# Nanobody substitutions against rice autophagy-related protein 8D

The target was autophagy-related protein 8D from Oryza sativa subsp. japonica.

Target sequence: MKPRPFKEEFTLEERAKESAAMIASYPDRIPVIVEKFSRSNLPEMEKRKYLVPCNMPVGQFIFILRSRLHLSPGTALFVFVNNTLPQTAQLMGSVYESYKDEGDGFLYLCYSSEKTFG

Starting nanobody, numbered sequentially along the chain: EVQLVESGGGVVQPGRSLRLSCAASGFTISDSNMHWVRQAPGKGLEWIGYISSDGYLDYNPSLKSLVTISRDDSTNTLYLQMNSLRAEDTAIYYCAKETVTESGGWVVDVSLYWGKGTLVTVSS

A model of the two together, with the target as the first chain:
Amino acid sequence: MKPRPFKEEFTLEERAKESAAMIASYPDRIPVIVEKFSRSNLPEMEKRKYLVPCNMPVGQFIFILRSRLHLSPGTALFVFVNNTLPQTAQLMGSVYESYKDEGDGFLYLCYSSEKTFG
Amino acid sequence: EVQLVESGGGVVQPGRSLRLSCAASGFTISDSNMHWVRQAPGKGLEWIGYISSDGYLDYNPSLKSLVTISRDDSTNTLYLQMNSLRAEDTAIYYCAKETVTESGGWVVDVSLYWGKGTLVTVSS
């Protein structure tokens, strides 16, 4: 059974309230939703809600996600924001300010086994 | 106090092999997911691979045929075996300990604790 996308499972009001509460409680962190690209054969992430330090490089966060997925040896992992691969040296706080959903305050990341998103 | 000390780096000729060590203290290495990461001069971080607390291994697909990660629980030491070294493998090599806390449906306290690194230079 495939989990429902976060945006389909919760209303805009519910999502906005949750992100605002987390930002208020953890001002040095950003609220991130991590979801599998629906057509990818990668495993589903056990937990999809992440509070990520603003000063963490994208590359470090990707390393953490890779380990949490328990991927088969040699499986490719690509992480997308708005169908774009962010630079690994970019800070997660910078990615958040550039790409956060203005309606609900979450940053949405999608992961796939393929470099192309479509 | 958590400490990670990498060693075994140095200058090697192309085509040769090298084994790096990461001595861990302040925690039991088998209780954590442990990573090897490298950074070539002027480049970003490149993930090499990891070993989970349960002993599960995974590698960067581009490096999979060239590297092997292992762990010796009796000496609390992580290893990286590198084969068929090339000039582009010149980098500072780090081991890293994963720290992750979960609360209330959230993954909070996401961090990596890094060693100081050991320099590998592949040069003829």

Every structure and binding effect here came from a structure prediction model, so each is presumably a fair guess, but none was measured.

## Round 1: V100->E

Replacing V100 in the nanobody's CDR3 with glutamate sent computed binding down. The valine had only grazed the target's I64 and R68. A glutamate might seem a natural partner for that arginine, yet the variant could not be placed reliably on the target. One possible reason is the cost of partly burying a charge beside the hydrophobic I64. The starting sequence remained the working design.

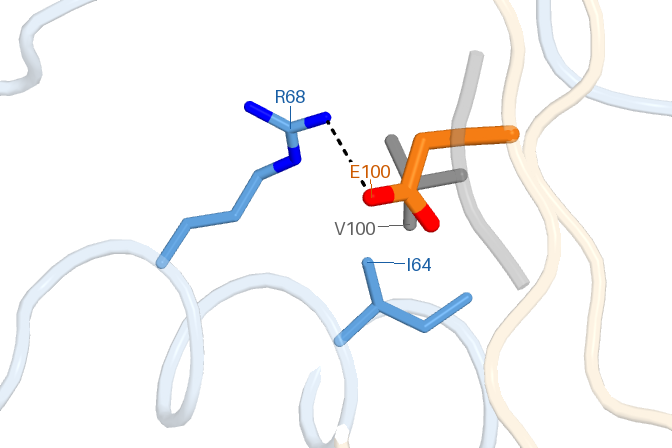
V100->E near target I64 and R68, with the old side chain in gray, the new one in orange and target residues in blue. These views use one predicted model apiece and draw its polar contacts as dashes; the text goes by what most predictions agree on, which may be fewer bonds.

## Round 2: W106->V

Computed binding went down when W106 in CDR3 became valine. The tryptophan had nestled among the target's E18, M22, P31, K49, Y50, L51 and F106, and had formed a hydrogen bond with E18. Valine has neither the reach to fill such a pocket nor a side-chain donor for that bond, which probably explains why the prediction found no convincing bound arrangement. W106 stayed.

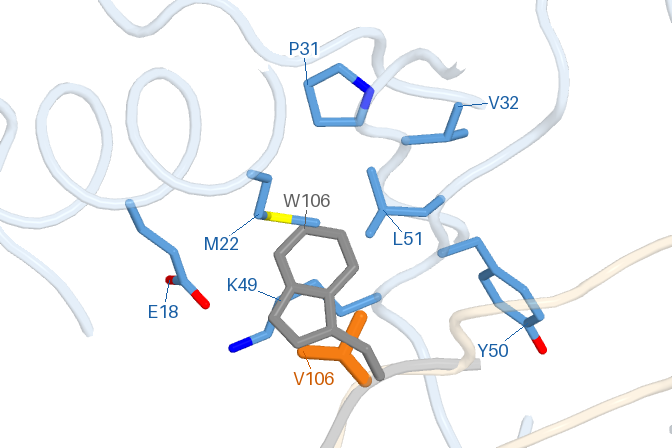
W106->V among target E18, M22, P31, V32, K49, Y50 and L51.

## Round 3: Y56->H/G105->D/L112->F

This round combined Y56->H in CDR2 with G105->D and L112->F in CDR3, and computed binding went up sharply.

G105 had hardly reached the target's K47 and K49, whereas D105 lay against K49 and formed a salt bridge with it. F112 met the same target residues as the leucine had, Q60, F63 and I64, but offered them a broader, flatter surface. H56 held no consistent contact, giving up the tyrosine's packing against target H70 and L71 and its hydrogen bonds to the backbone of H70, L71 and S72.

Elsewhere in CDR3, E102 gained a salt bridge to target K47, and the backbones of G104 and V108 gained hydrogen bonds to K47 and R29 respectively, while V107 lost touch with R68. The new charge pair and the larger ring were both plausible contributors, though this round alone could not divide the credit. All three substitutions entered the working design.

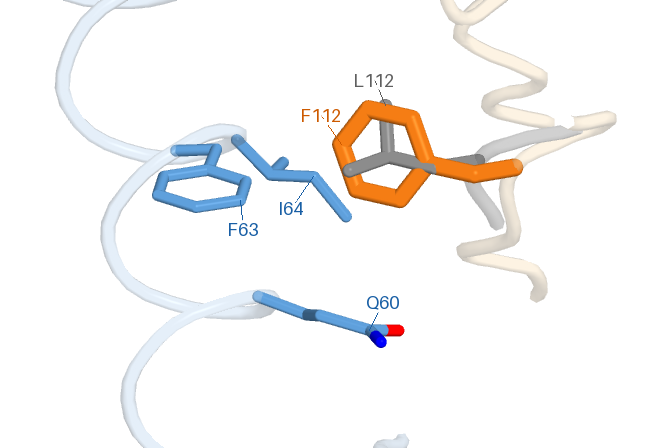
L112->F beside target Q60, F63 and I64.

## Round 4: V107->Y

With tyrosine in place of V107 in CDR3, computed binding went up. This position paired its backbone with those of target K49 and L51, as neighboring strands do in a sheet, and rested its side chain on K47 and Y50. Tyrosine preserved all of that and also reached R68.

The nanobody's contacts around that arginine rearranged: E98 took over the salt bridge from E102, and V100 came to rest against it. Farther along, V110 lost contact with target V52. Fuller packing around R68 may have helped, and Y107 was carried forward.

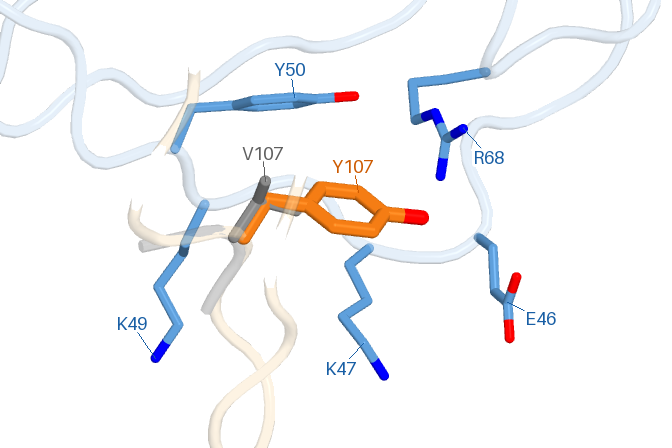
V107->Y with target E46, K47, K49, Y50 and R68.

## Round 5: D58->F/D105->W/D109->Y

Three aspartates became aromatic residues, through D58->F in CDR2 and D105->W and D109->Y in CDR3, and computed binding went down steeply. Each had formed a salt bridge with the target: D58 with R66, D105 with K49 and D109 with R29. D58 had also touched target P73 and hydrogen bonded to the backbone of G74.

The variant had no trustworthy placement, so its new contacts could not be read. Removing those charge pairs while adding bulk was probably too disruptive, but no single substitution could be blamed. None was kept.

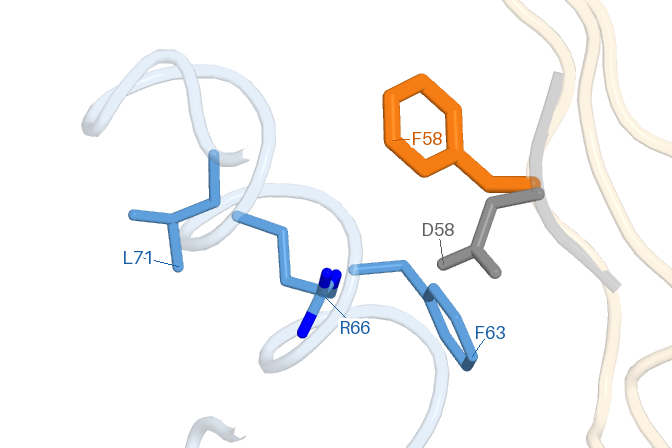
D58->F near target F63, R66 and L71, with the earlier nanobody superimposed on the new pose.

## Round 6: H56->Y/Y107->I

Restoring tyrosine at CDR2 position 56 and putting isoleucine at CDR3 position 107 left computed binding essentially unchanged. In the working design, H56 by now touched target H70 and hydrogen bonded to the backbone of L71. Tyrosine added packing on L71 and bonds to the backbone of H70 and S72.

I107 retained the backbone pairing and the contacts with target K47, Y50 and R68, suggesting that a ring was not needed to reach them. The salt bridge to R68 passed from the nanobody's E98 back to E102, and V100 lost its contact there. The substitutions may have been individually neutral or may have cancelled out. The working design kept H56 and Y107.

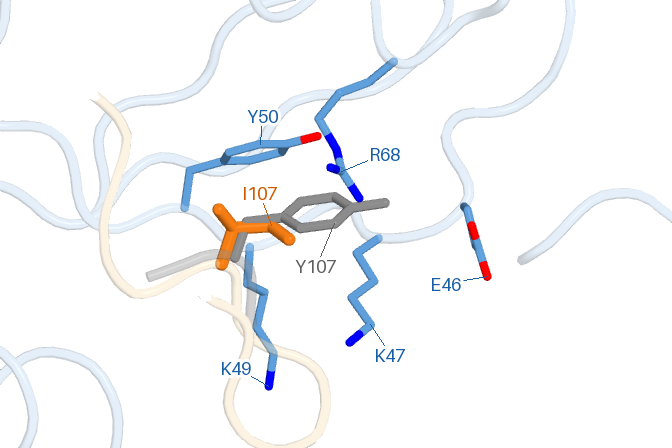
Y107->I alongside target E46, K47, K49, Y50 and R68.

## Round 7: D109->V/V110->S

The adjacent CDR3 substitutions D109->V and V110->S pushed computed binding up. Before, D109 had formed a salt bridge with target R29, while V110 had sat against M56, F61 and I64. Afterward, the two positions roughly traded jobs. V109 faced the target's hydrophobic P53, M56 and I64, and S110 hydrogen bonded to R29.

The backbone of V109 also bonded to R29 and to the backbone of L51, extending the strand pairing. The nanobody's V108 gained packing against R29, V100 reached I64, and Y59 formed a backbone bond with G74. A better seated loop seemed to outweigh the lost salt bridge, and the substitutions were kept as a pair.

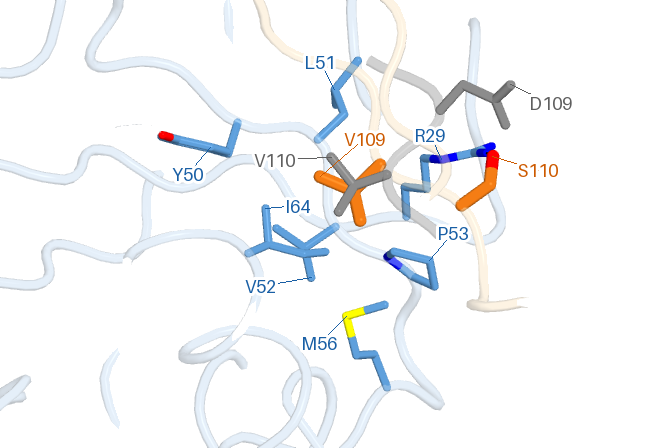
D109->V/V110->S with target R29, Y50, L51, V52, P53, M56 and I64.

## Round 8: F112->L

Returning F112 in CDR3 to leucine drove computed binding far down. The phenylalanine had touched target M56, Q60, F63 and I64, and leucine kept all but F63. In the nanobody's CDR2, Y50 stopped packing against target S67, and H56 let go of H70 and L71. New contacts, including one between framework L45 and target P57, evidently did not compensate.

This single substitution suggested that the ring's contact with F63 helped position the whole nanobody, and that F112 had contributed in round 3. It stayed in the working design.

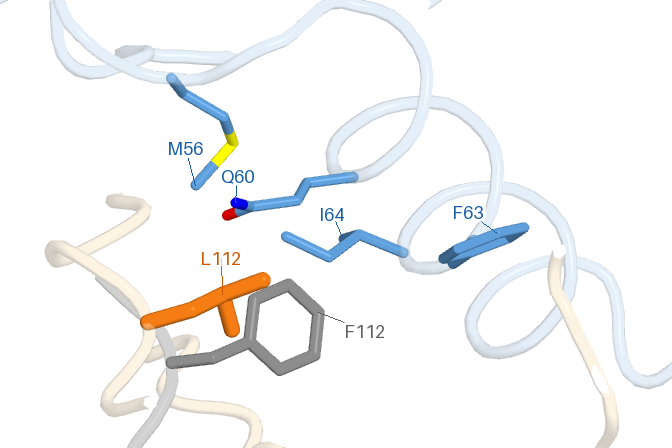
F112->L with target M56, Q60, F63 and I64.

## Round 9: F112->V

Valine at the same position also took computed binding down by a wide margin. Shorter than leucine, it made no lasting contact with the target. The nanobody's H35, W47 and Y50 lost their packing against F63, R66 and S67 respectively, while framework L45 met target P57, G59 and T88. The nanobody appeared to settle differently without the ring, and F112 was retained.

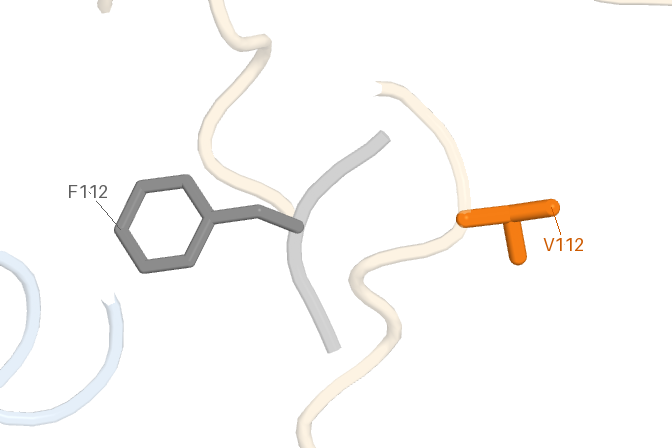
F112->V with the earlier nanobody superimposed on the new pose and no target residue near enough to draw.

## Round 10: D54->K/F112->Y

When D54->K in CDR2 was paired with F112->Y in CDR3, computed binding went down heavily. D54 had only brushed target H70, and the lysine found no stable partner. Y112 touched M56 but no longer Q60, F63 or I64. Target F63 lost the nanobody's H35 and V37 and met Y50 and D58 instead.

Tyrosine differs from phenylalanine only by a hydroxyl, which may have been hard to accommodate on this snug, largely nonpolar patch. The charge reversal at position 54 could also have mattered. Both substitutions were discarded.

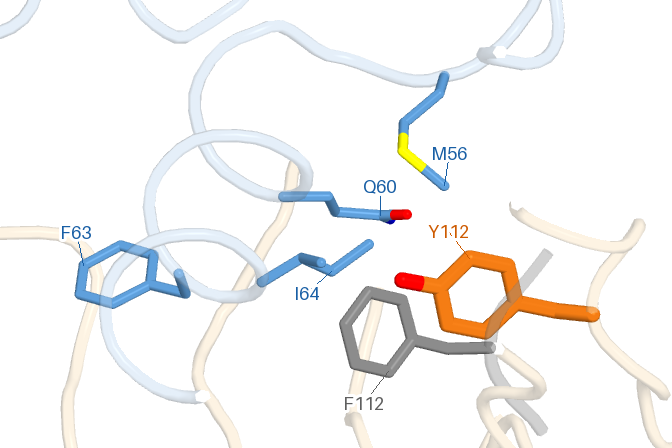
F112->Y with target M56, Q60, F63 and I64.

## Round 11: V109->I/F112->L

Combining V109->I and F112->L in CDR3 brought computed binding a long way down. I109 kept the valine's backbone bonds and packing, and additionally reached target Y50 and F61. However, L112 had no dependable contact, and the nanobody shifted on the target. Its N33 lost a hydrogen bond to S67, and H35 and V37 came away from F63.

Given round 8, leucine was the likelier cause, leaving the isoleucine's own effect unknown. The working design did not change.

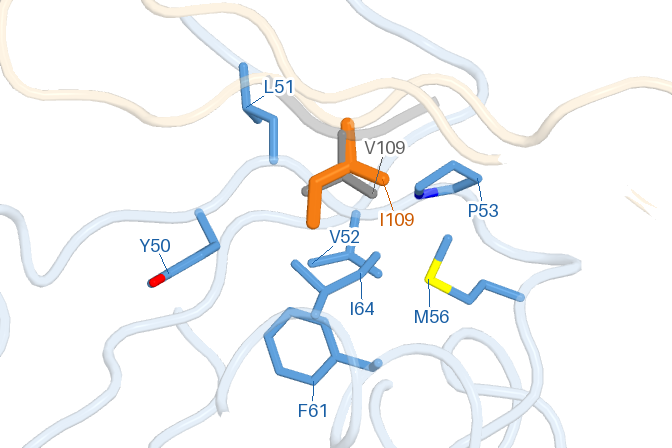
V109->I among target Y50, L51, V52, P53, M56, F61 and I64.

## Round 12: S111->N

Computed binding went up slightly when S111 in CDR3 became asparagine. The serine had been at the edge of contact with target P53, N55 and M56. The longer amide side chain leaned on P53 and hydrogen bonded to N55, although the nanobody's V109 lost its contact with I64. The extra reach plausibly accounted for the small gain, and N111 joined the working design.

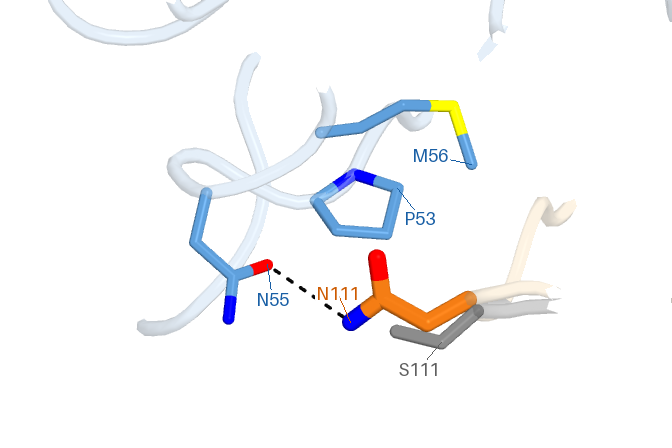
S111->N beside target P53, N55 and M56.

## Round 13: F112->L

Tried with N111 now next door, F112->L again sent computed binding sharply down. Leucine held on to target Q60 alone, losing M56, F63 and I64, and the nanobody's V100 also parted from I64. The neighboring asparagine apparently could not make up for the missing ring, so F112 remained.

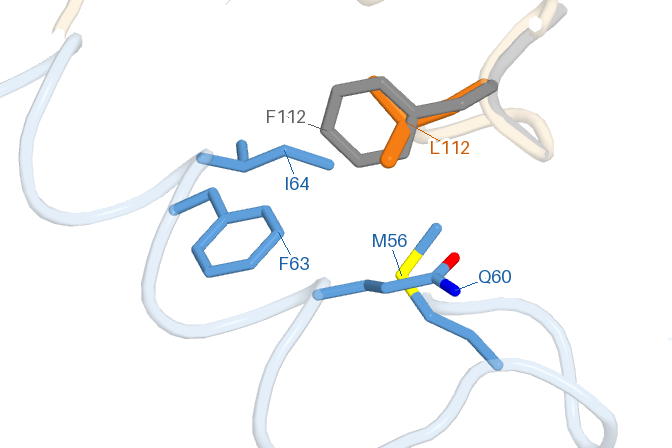
F112->L shown with target M56, Q60, F63 and I64.

## Round 14: D58->V

Swapping D58 in CDR2 for valine made computed binding go down greatly. The aspartate's salt bridge to target R66 and its hydrogen bond to the backbone of G74 gave way to nonpolar contact with L71. The nanobody's W47 also lost R66, and H35 and V37 lost F63.

The carboxylate probably helped hold this side of the interface in place, a reading consistent with round 5, where it was also removed. D58 was kept.

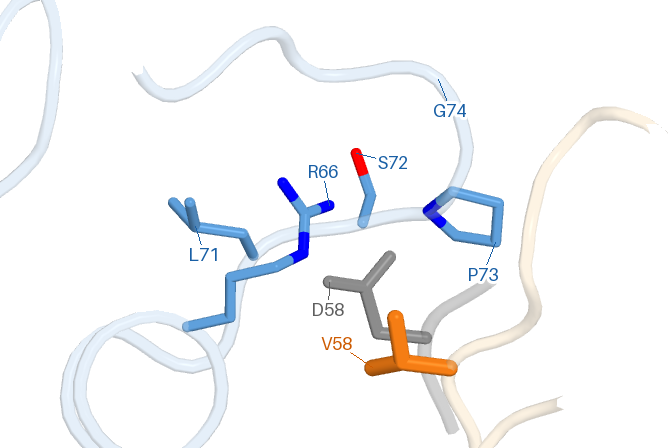
D58->V near target R66, L71, S72, P73 and G74.

## The final design

The best design was the one from round 12, carrying Y56->H/G105->D/V107->Y/D109->V/V110->S/S111->N/L112->F. Its computed binding was far above that of the start, and its interface was predicted with confidence.

Final sequence: EVQLVESGGGVVQPGRSLRLSCAASGFTISDSNMHWVRQAPGKGLEWIGYISSDGHLDYNPSLKSLVTISRDDSTNTLYLQMNSLRAEDTAIYYCAKETVTESGDWYVVSNFYWGKGTLVTVSS

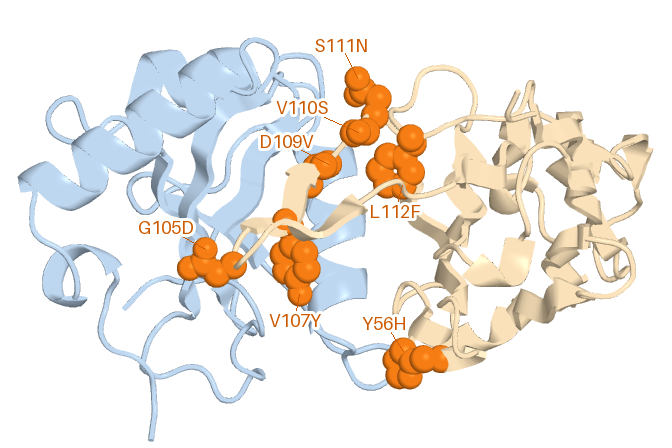
The whole final complex, with the target in pale blue, the nanobody in pale orange and side chains that differ from the start as orange spheres.

## What this target wants from a binder

The predictions favored a CDR3 that paired its backbone with target K49 and L51, through positions 107 and 109, between two aromatic anchors. W106 filled the pocket around target M22, P31 and L51, and F112 covered M56, Q60, F63 and I64. Between them, tyrosine at 107 was preferred to valine, with isoleucine a possible alternative. A hydrophobic V109 followed by a small polar S110 suited the site as a pair, and asparagine at 111 added a little.

Around that core, the favored designs set acidic side chains against the target's basic ones. The clearest case was D58 with R66, accompanied by E98 with R68, E102 with K47 and D105 with K49. They also kept the nanobody's H35, V37 and W47 against target F63.

The predictions argued against shrinking either aromatic anchor, putting glutamate at 100 or making position 58 hydrophobic. Even tyrosine looked risky at 112, though it was only tried alongside another substitution. Predicted binding was strongest with phenylalanine there.